# Tuning an antibody against a SmpA/OmlA lipoprotein

The starting design is an antibody Fv, a pair of heavy and light variable domains, and it has no reliably predicted way of sitting on its target, a lipoprotein SmpA/OmlA domain-containing protein from Methylococcales. Every structure and binding effect here is computed, not measured.

Target sequence: MLGLSGCSGGEADIGDLKSSIGMSKEEVEARFGKPQSSILEASIDHPGGYWVYKVKSGASCKLRFDLPPRVIGADC

Starting design: VH: QVQLQQSGAELAKPGASVNLSCKASGYTFTNSFMHWVKQRPGQGLEWIGYIFPRKDYASYNQQFKDKATLTADKSSSTAYMQLSRLTYEDSSVYYCARIPFNYSDDDDDENVWGTGTTVTVSS VL: DVLMTQIPLSLPVSLGDQASISCRSSQNLQDSDGNTFLEWYLQKPGQSPKLLIYKASNRASGVPDRFSGSGSGTDFTLKISRVEAEDLGVYYCFQLYKDPLTFGSGTKLEIK

The two are predicted to dock like this:
């Protein structure tokens, strides 16, 4: 199934976001569009910060990034 | 108690390099960001970059990417900044700083700055 | 890059005055959880900067309650209800929301 590129508001499918492990920030943006929020706030669980996407169900998913920035988790 | 001990003043000639150090104590060095900040005499603060020691990952302000190199020695809890190809414009005070992104009560991370290292570039 | 604009650049006051310092960011500094990644620092003459306010409105440990921070999004204010001599120095706002991290140009608080 084709992903929706260029979607405003960052509305993505939960399953697609959970499959993003290992993607760079550029790859995530190309596939899912710009995030609703882009946060540099870092901790041991997301040293590269996190992005927030609002999925079609209305929930918010946090894509956590490592350093160098690659997705290491998706929490919805 | 978090403490950052910075190395002593440096006098260098144009074209040389200097290495500045910042020894940390009182927190888990590998899991915290160490920032470096420049201040020219009588001027404001310029963010140089940070290092995350556990991943040996540094991020730089683009203006400093060809000037500064950030490293860390986890065994001694010491962050380093090398300044290369020095010019008179590099004469400044350089601070290391532990700047938490999150100040939750459970993880009470202390914001702490070193006292600065003065670098003077003179022929 | 996020540009941080401080107004005024110099603020002459009398002791006991209220002082107000403005900082404007070129981008929203608030995340989806409502946290605002804006800090205020004071650098007294001859000293390193010291944190006054984090997350736009929270006083750091040991900072007197005459200091208050407010604002969200892009417009921020630091207020000092009664200026004391120890408050003299340069105040900086600082954003840690987006790389590269950036300081405002500073506001010098001085006695007229």
């Amino acid at each position: 199934m084709l992903g929706l590129s260029g979607c405003s508001g960052g509305e993505a499918d939960i399953g697609d976001l959970k499959s993003s492990i290992g993607m760079s920030k550029e790859e995530v943006e190309a596939r899912f569009g710009k995030p609703q929020s882009s946060i540099l706030e870092a901790s041991i669980d997301h040293p590269g910060g996190y992005w927030v996407y609002k999925v079609k169900s209305g929930a918010s998913c946090k894509l956590r990034f490592d350093l160098p920035p690659r997705v290491i988790g998706a929490d919805c | 108690q978090v403490q950052l001990q910075q190395s002593g003043a440096e006098l260098a000639k144009p074209g040389a390099s200097v290495n500045l150090s910042c020894k940390a104590s009182g927190y888990t060095f590998t899991n915290s960001f160490m920032h470096w900040v420049k201040q020219r005499p009588g001027q404001g603060l310029e963010w140089i970059g940070y290092i995350f020691p556990r991943k040996d990952y540094a991020s730089y302000n683009q203006q400093f990417k060809d000037k500064a190199t950030l490293t860390a020695d986890k065994s001694s809890s010491t962050a380093y900044m090398q300044l290369s190809r020095l010019t008179y414009e590099d004469s400044s005070v350089y601070y290391c700083a532990r700047i938490p992104f999150n100040y939750s009560d459970d993880d009470d991370d202390e914001n702490v700055w070193g006292t600065g290292t003065t670098v003077t570039v003179s022929s | 890059d996020v540009l941080m604009t401080q107004i005024p650049l110099s603020l002459p006051v009398s002791l006991g005055d209220q002082a107000s310092i403005s900082c404007r960011s070129s981008q929203n500094l608030q995340d989806s959880d409502g946290n605002t990644f804006l800090e205020w620092y004071l650098q007294k003459p001859g000293q390193s900067p010291k944190l006054l306010i984090y997350k736009a409105s929270n006083r750091a440990s040991g900072v007197p309650d005459r200091f208050s921070g407010s604002g969200s999004g892009t417009d921020f204010t630091l207020k000092i209800s009664r200026v004391e001599a120890e408050d003299l120095g340069v105040y900086y706002c600082f954003q840690l929301y987006k790389d590269p991290l950036t300081f405002g140009s500073g506001t010098k608080l001085e006695i007229k």

Residues are numbered sequentially along each chain, not by an antibody scheme. Each step alters the incumbent, the best design so far, and is judged against it.

## 1. Heavy K55F

Heavy Lys55 lies in CDR-H2, with no partners we can assign while the pose is unsettled. Does K55F, trading a flexible cation for an aromatic ring, help or hurt? It hurts predicted binding. The variant is not reliably placed either, so contacts cannot say why.

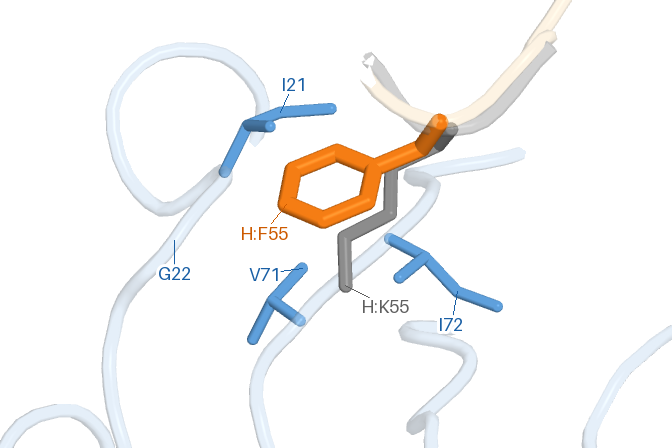
Heavy K55F, with the old binder laid onto the new pose, shows the old side chain in gray, the new in orange, and target Ile21, Gly22, Val71 and Ile72 in blue. The close-ups each come from a single predicted structure, whose polar contacts are dashed; the text goes by what most predictions agree on, which may be fewer bonds.

## 2. Light D31Y

Light Asp31 is a small acid in CDR-L1, its contacts also unknown. With D31Y, is binding tightened or loosened? Seemingly neither, as computed. Exchanging the charge for a large phenolic ring leaves the placement uncertain, and we keep the aspartate.

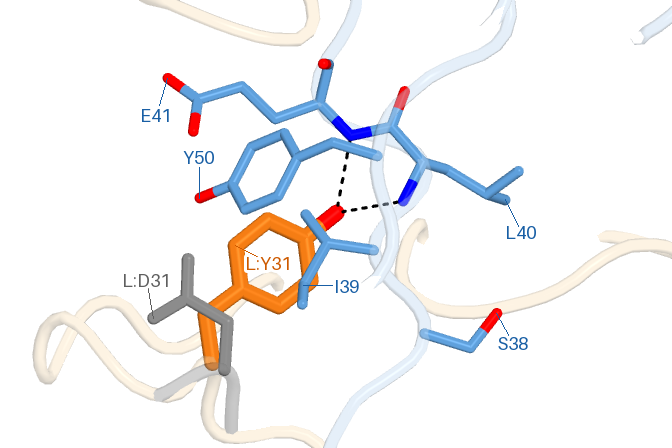
Light D31Y is shown with target Ser38, Ile39, Leu40, Glu41 and Tyr50.

## 3. Light L96F

Light Leu96, in CDR-L3, has no established partner. Does L96F, still hydrophobic but larger and flatter, weaken or strengthen binding? Neither; the prediction holds steady. No definite pose emerges, and the leucine stays.

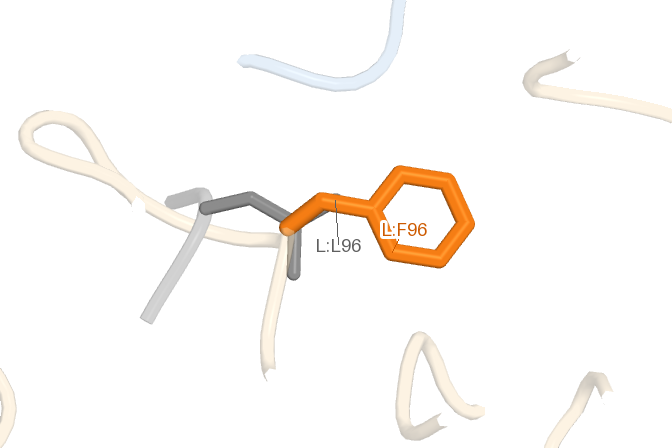
Light L96F appears with no target residue close enough to be drawn.

## 4. Heavy Y57D

Back in CDR-H2, we cannot tell what heavy Tyr57 touches. Should Y57D, which replaces its ring with a short acid, be avoided? Yes, predicted binding drops. Lost aromatic surface or added charge could be responsible, but without a trustworthy pose either is a guess.

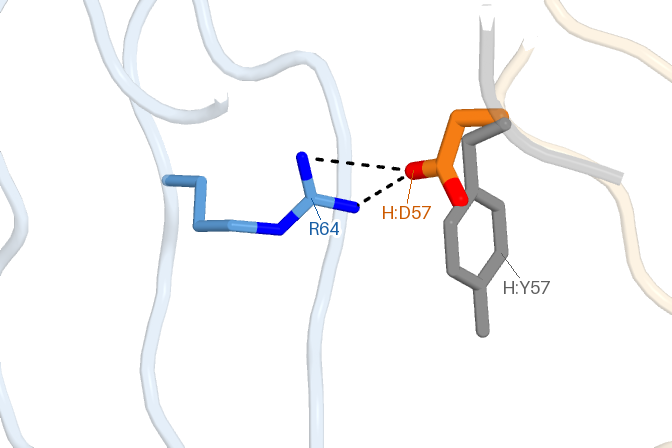
Heavy Y57D is shown with target Arg64, the old binder laid onto the new pose.

## 5. Heavy F33M

Heavy Phe33 sits in CDR-H1, its partners unresolved. Does F33M, offering a pliable hydrophobic chain in place of a rigid ring, help or hurt? By the computation, it hurts. The ring's shape may matter, though there are no dependable contacts to confirm that.

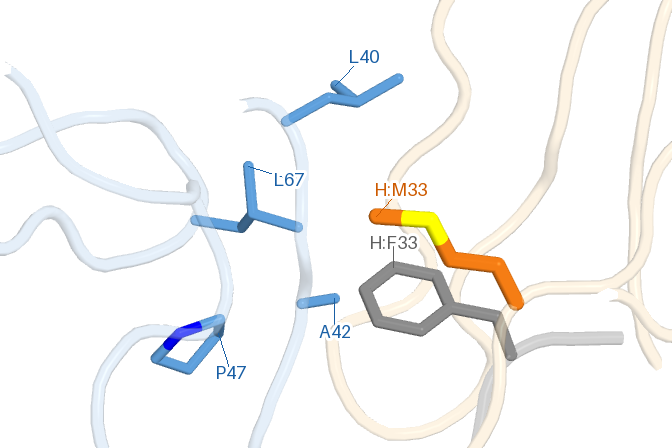
Heavy F33M is shown with target Leu40, Ala42, Pro47 and Leu67.

## 6. Heavy K55Y

We return to heavy Lys55, still without known contacts. With K55Y, which brings a ring tipped by a hydroxyl, is binding tightened or loosened? Loosened, by the look of the prediction. The pose remains undefined, leaving unexplained why neither ring tried here suits the starting design.

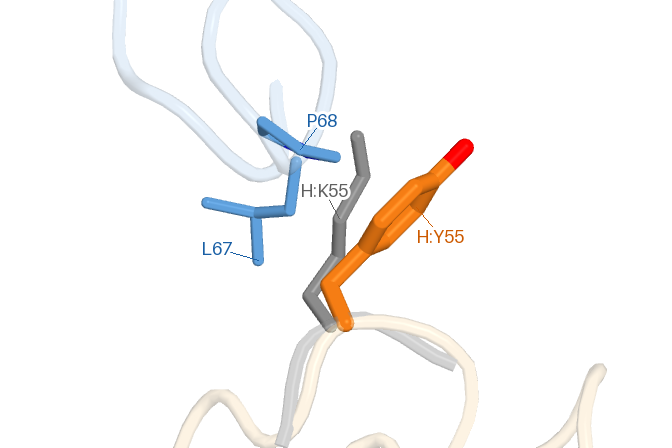
Heavy K55Y is shown with target Leu67 and Pro68, the old binder laid onto the new pose.

## 7. Light D33N and Y97L

Neither light Asp33 in CDR-L1 nor light Tyr97 in CDR-L3 has assignable contacts. Do D33N and Y97L, removing a charge and a ring together, weaken or strengthen binding? Neither; modelled binding is about the same.

The variant does have a readable pose. Light Asn33 just grazes target Tyr50 and Lys62, while light Leu97 rests against target Ile39, on a strand, and makes a backbone-to-backbone hydrogen bond with target Leu40. A clearer pose need not mean a better design, and the start remains the incumbent.

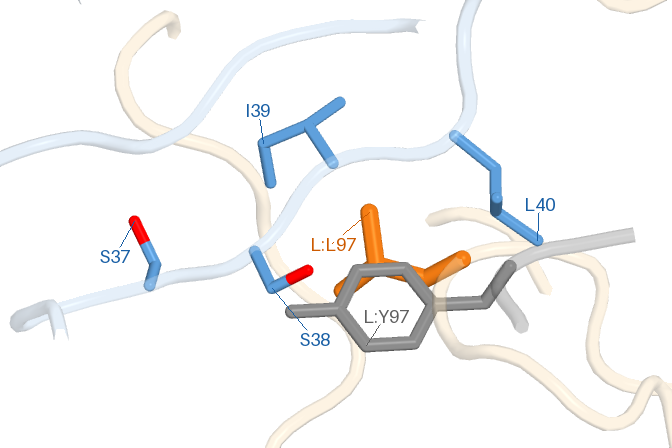
Light Y97L is shown with target Ser37, Ser38, Ile39 and Leu40.

## 8. Heavy F33L and light D31F

Here CDR-H1 loses a ring and CDR-L1 gains one, at positions whose partners are undetermined. Should heavy F33L with light D31F be avoided? Yes, binding is expected to drop. The variant has no settled placement, and neither substitution is isolated, although the result fits step 5 in suggesting that heavy Phe33 is worth keeping.

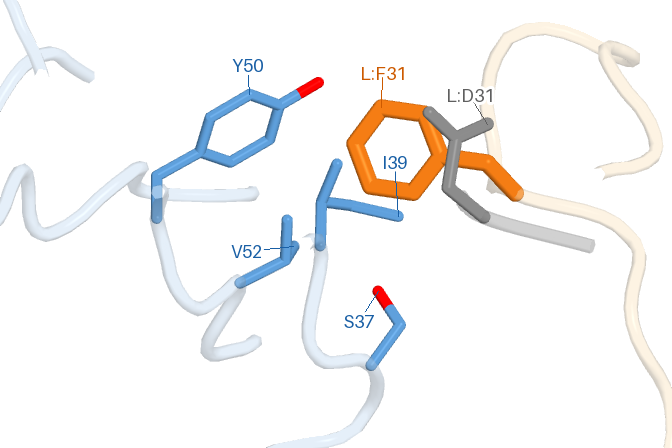
Light D31F is shown with target Ser37, Ile39, Tyr50 and Val52.

## 9. Heavy F101W and N102K

Heavy Phe101 and Asn102 are neighbors in CDR-H3, again with unknown contacts. Do F101W and N102K, a larger ring and a new positive charge, help or hurt? They help predicted binding, and this variant becomes the incumbent.

The antibody now takes a definite position. Heavy Trp101 lies against target Leu40, Glu41 and Ala42, in a loop, while heavy Lys102 only brushes that glutamate. The broad indole may cover the loop well, and the lysine may complement its negative charge. Since they arrive together, neither can claim the credit.

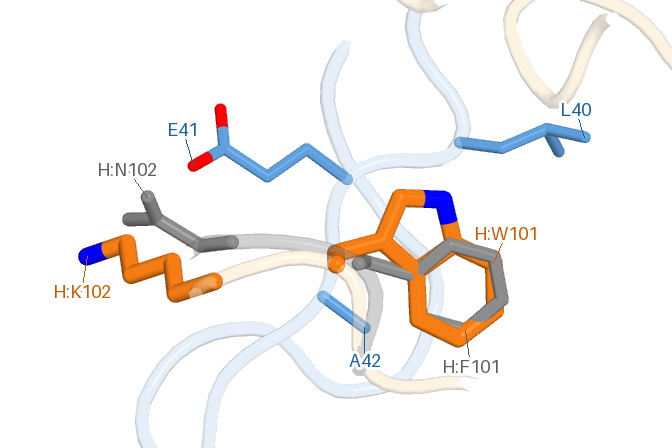
Heavy F101W and N102K are shown with target Leu40, Glu41 and Ala42.

## 10. Light Y97L

In the new incumbent, light Tyr97 leans on target Ile39. With Y97L alone, is binding tightened or loosened? Seemingly neither, in the prediction, so the tyrosine stays.

Leucine keeps the Ile39 contact and adds a backbone hydrogen bond with target Leu40. Elsewhere, light Ser32 replaces light Asp31 in hydrogen bonding to target Tyr50, and heavy Arg54 loses touch with target Ile44. These gains and losses plausibly cancel.

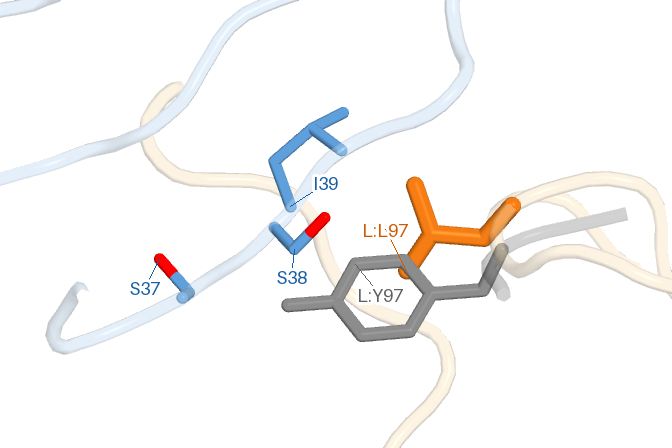
Light Y97L is shown with target Ser37, Ser38 and Ile39.

## 11. Heavy Y57K

Heavy Tyr57 now lies across target Leu67, Pro68 and Pro69, a nonpolar stretch of loop. Does Y57K weaken or strengthen binding? It weakens it, as modelled, and the antibody's position becomes uncertain again. A slender, charged lysine is probably a poor replacement for an aromatic face against leucine and proline, so we keep the tyrosine.

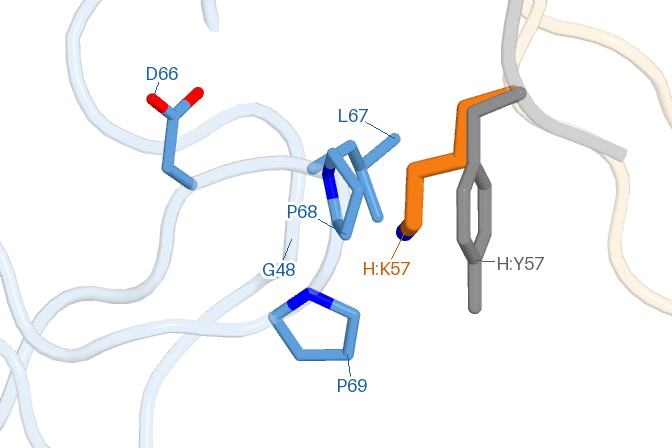
Heavy Y57K is shown with target Asp66, Leu67, Pro68 and Pro69, the variant laid onto the earlier design's pose.

## 12. Light D31N

Light Asp31 touches target Ile39 and hydrogen bonds to target Tyr50, with the similarly charged target Glu41 close by. Should D31N be avoided? No, it boosts predicted binding and joins the incumbent.

Light Asn31 gives up the Ile39 contact but hydrogen bonds to both target Tyr50 and Glu41. The likely advantage is that an amide of nearly the same size removes repulsion and can donate a hydrogen bond to the acid. Tyrosine also removes the charge in step 2, without benefit, so size or the surrounding design may matter too.

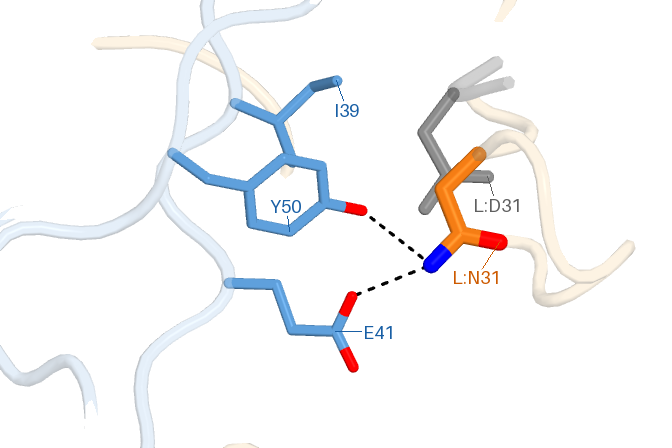
Light D31N is shown with target Ile39, Glu41 and Tyr50.

## 13. Heavy K55F

In this incumbent, heavy Lys55 forms a salt bridge with target Asp66 and rests on target Leu67. Does K55F help or hurt here? It helps, by a large predicted margin, and is carried forward.

Heavy Phe55 sacrifices the salt bridge and settles against target Leu67 and Pro68, and the pose shifts. Heavy Trp47 and Tyr50 now reach target Leu40, and heavy Tyr103 meets target Ser43. In exchange, heavy Tyr57 leaves target Pro68, heavy Trp101 leaves target Leu40, and light Asn31 loses its hydrogen bond to target Glu41.

Why does the same substitution hurt in step 1? Perhaps the ring pays off only once the substitutions adopted since then hold CDR-H2 beside this nonpolar loop. A verdict on a substitution belongs to the design in which it is made.

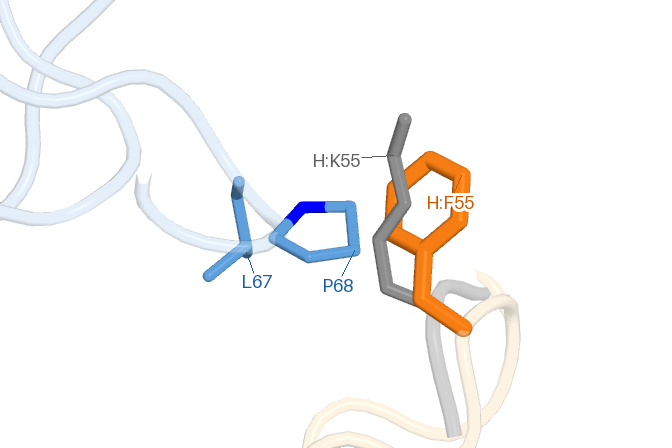
Heavy K55F is shown with target Leu67 and Pro68, the old binder laid onto the new pose.

## 14. Heavy Y57L

After the shift, heavy Tyr57 contacts target Leu67 and Pro69. With Y57L, is binding tightened or loosened? Greatly loosened, by the look of the computation, and no reliable pose survives. Hydrophobicity alone seems insufficient: like aspartate and lysine, leucine lacks the flat ring that probably fits this surface. The incumbent stands.

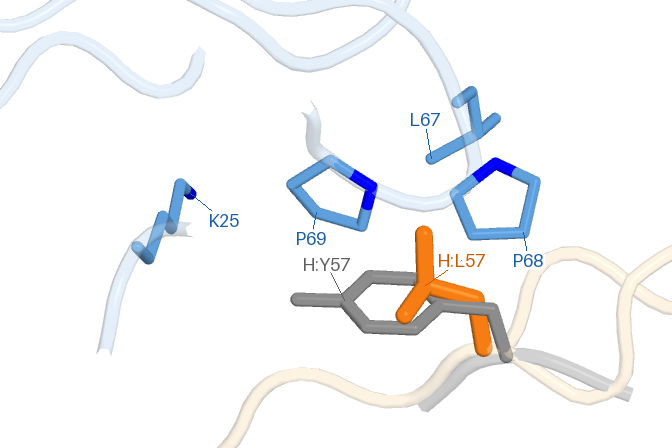
Heavy Y57L is shown with target Lys25, Leu67, Pro68 and Pro69, the variant laid onto the earlier design's pose.

## 15. Heavy F55Y and Y57W

Heavy Phe55 covers target Leu67 and Pro68, and heavy Tyr57 covers target Leu67 and Pro69. Do F55Y and Y57W, both larger but still aromatic, weaken or strengthen binding? They weaken predicted binding sharply and are set aside.

Each new ring touches the same residues as the old, so the contacts do not explain the loss. The extra hydroxyl or the bulkier indole may fit poorly, but this pair cannot tell us which.

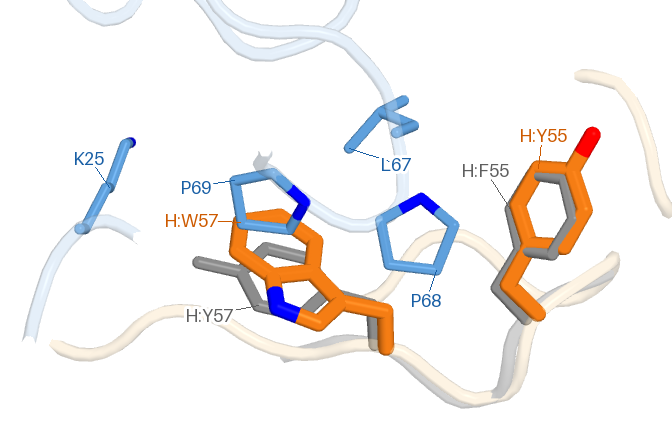
Heavy F55Y and Y57W are shown with target Lys25, Leu67, Pro68 and Pro69.

## 16. Light D99V

Light Asp99, in CDR-L3, lies against target Ser38 and Leu40, and its backbone hydrogen bonds to that of Ser38. Should D99V be avoided? Yes, computed binding drops steeply, and the placement becomes unreliable.

Valine has the same backbone groups, so why might it matter? It branches close to the main chain and disfavors some turn shapes that aspartate accepts, which could distort the loop where it meets the target strand. Without a clear pose, that remains an inference.

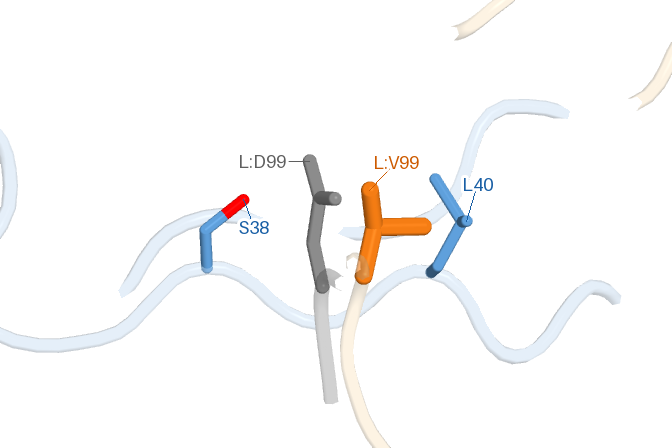
Light D99V is shown with target Ser38 and Leu40, the variant laid onto the earlier design's pose.

## What the target wants from a binder

The best design overall is the incumbent from step 13, carrying heavy K55F, F101W and N102K and light D31N. It is predicted to bind far better than the start, through a confidently modelled interface.

Final design: VH: QVQLQQSGAELAKPGASVNLSCKASGYTFTNSFMHWVKQRPGQGLEWIGYIFPRFDYASYNQQFKDKATLTADKSSSTAYMQLSRLTYEDSSVYYCARIPWKYSDDDDDENVWGTGTTVTVSS VL: DVLMTQIPLSLPVSLGDQASISCRSSQNLQNSDGNTFLEWYLQKPGQSPKLLIYKASNRASGVPDRFSGSGSGTDFTLKISRVEAEDLGVYYCFQLYKDPLTFGSGTKLEIK

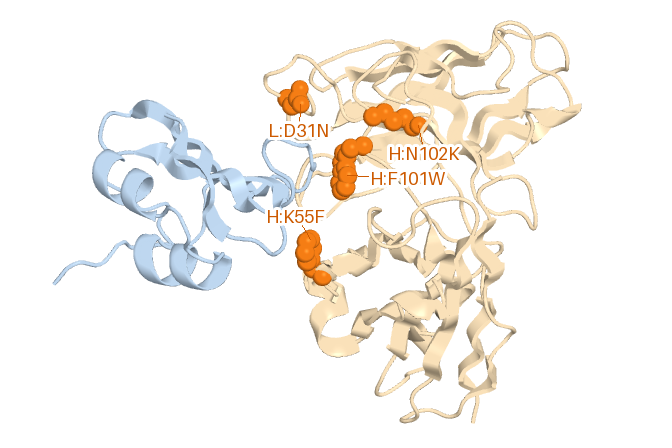
The whole final complex shows the target in pale blue and the binder in pale orange, with side chains that differ from the start as orange spheres.

The predictions favor a binder that grips two patches. The first, the target's nonpolar Leu67, Pro68 and Pro69, takes aromatic rings: heavy Phe33, Phe52, Phe55 and Tyr57. The benefit of Phe55 appears only with the other adopted substitutions in place.

The second runs from target Ser38 to Ser43. Light Tyr97 and Asp99 pair with its backbone, and light Tyr97 and Lys98 cover target Ile39. Heavy Trp47, heavy Tyr50 and light Leu101 surround target Leu40, while heavy Trp101, heavy Tyr103 and light Phe37 gather at target Glu41. Many of these positions are never varied, so their importance rests on the modelled contacts alone. Among those tested, the predictions favor heavy Trp101 and Lys102 as a pair, and a small neutral amide over an acid at light 31. Light 97 tolerates leucine in the earlier designs, without gain.

The predictions disfavor replacing heavy Tyr57 with a charged or aliphatic side chain, enlarging heavy 55 and 57 together, putting valine at light 99 and, at least in the starting design, removing the ring at heavy 33.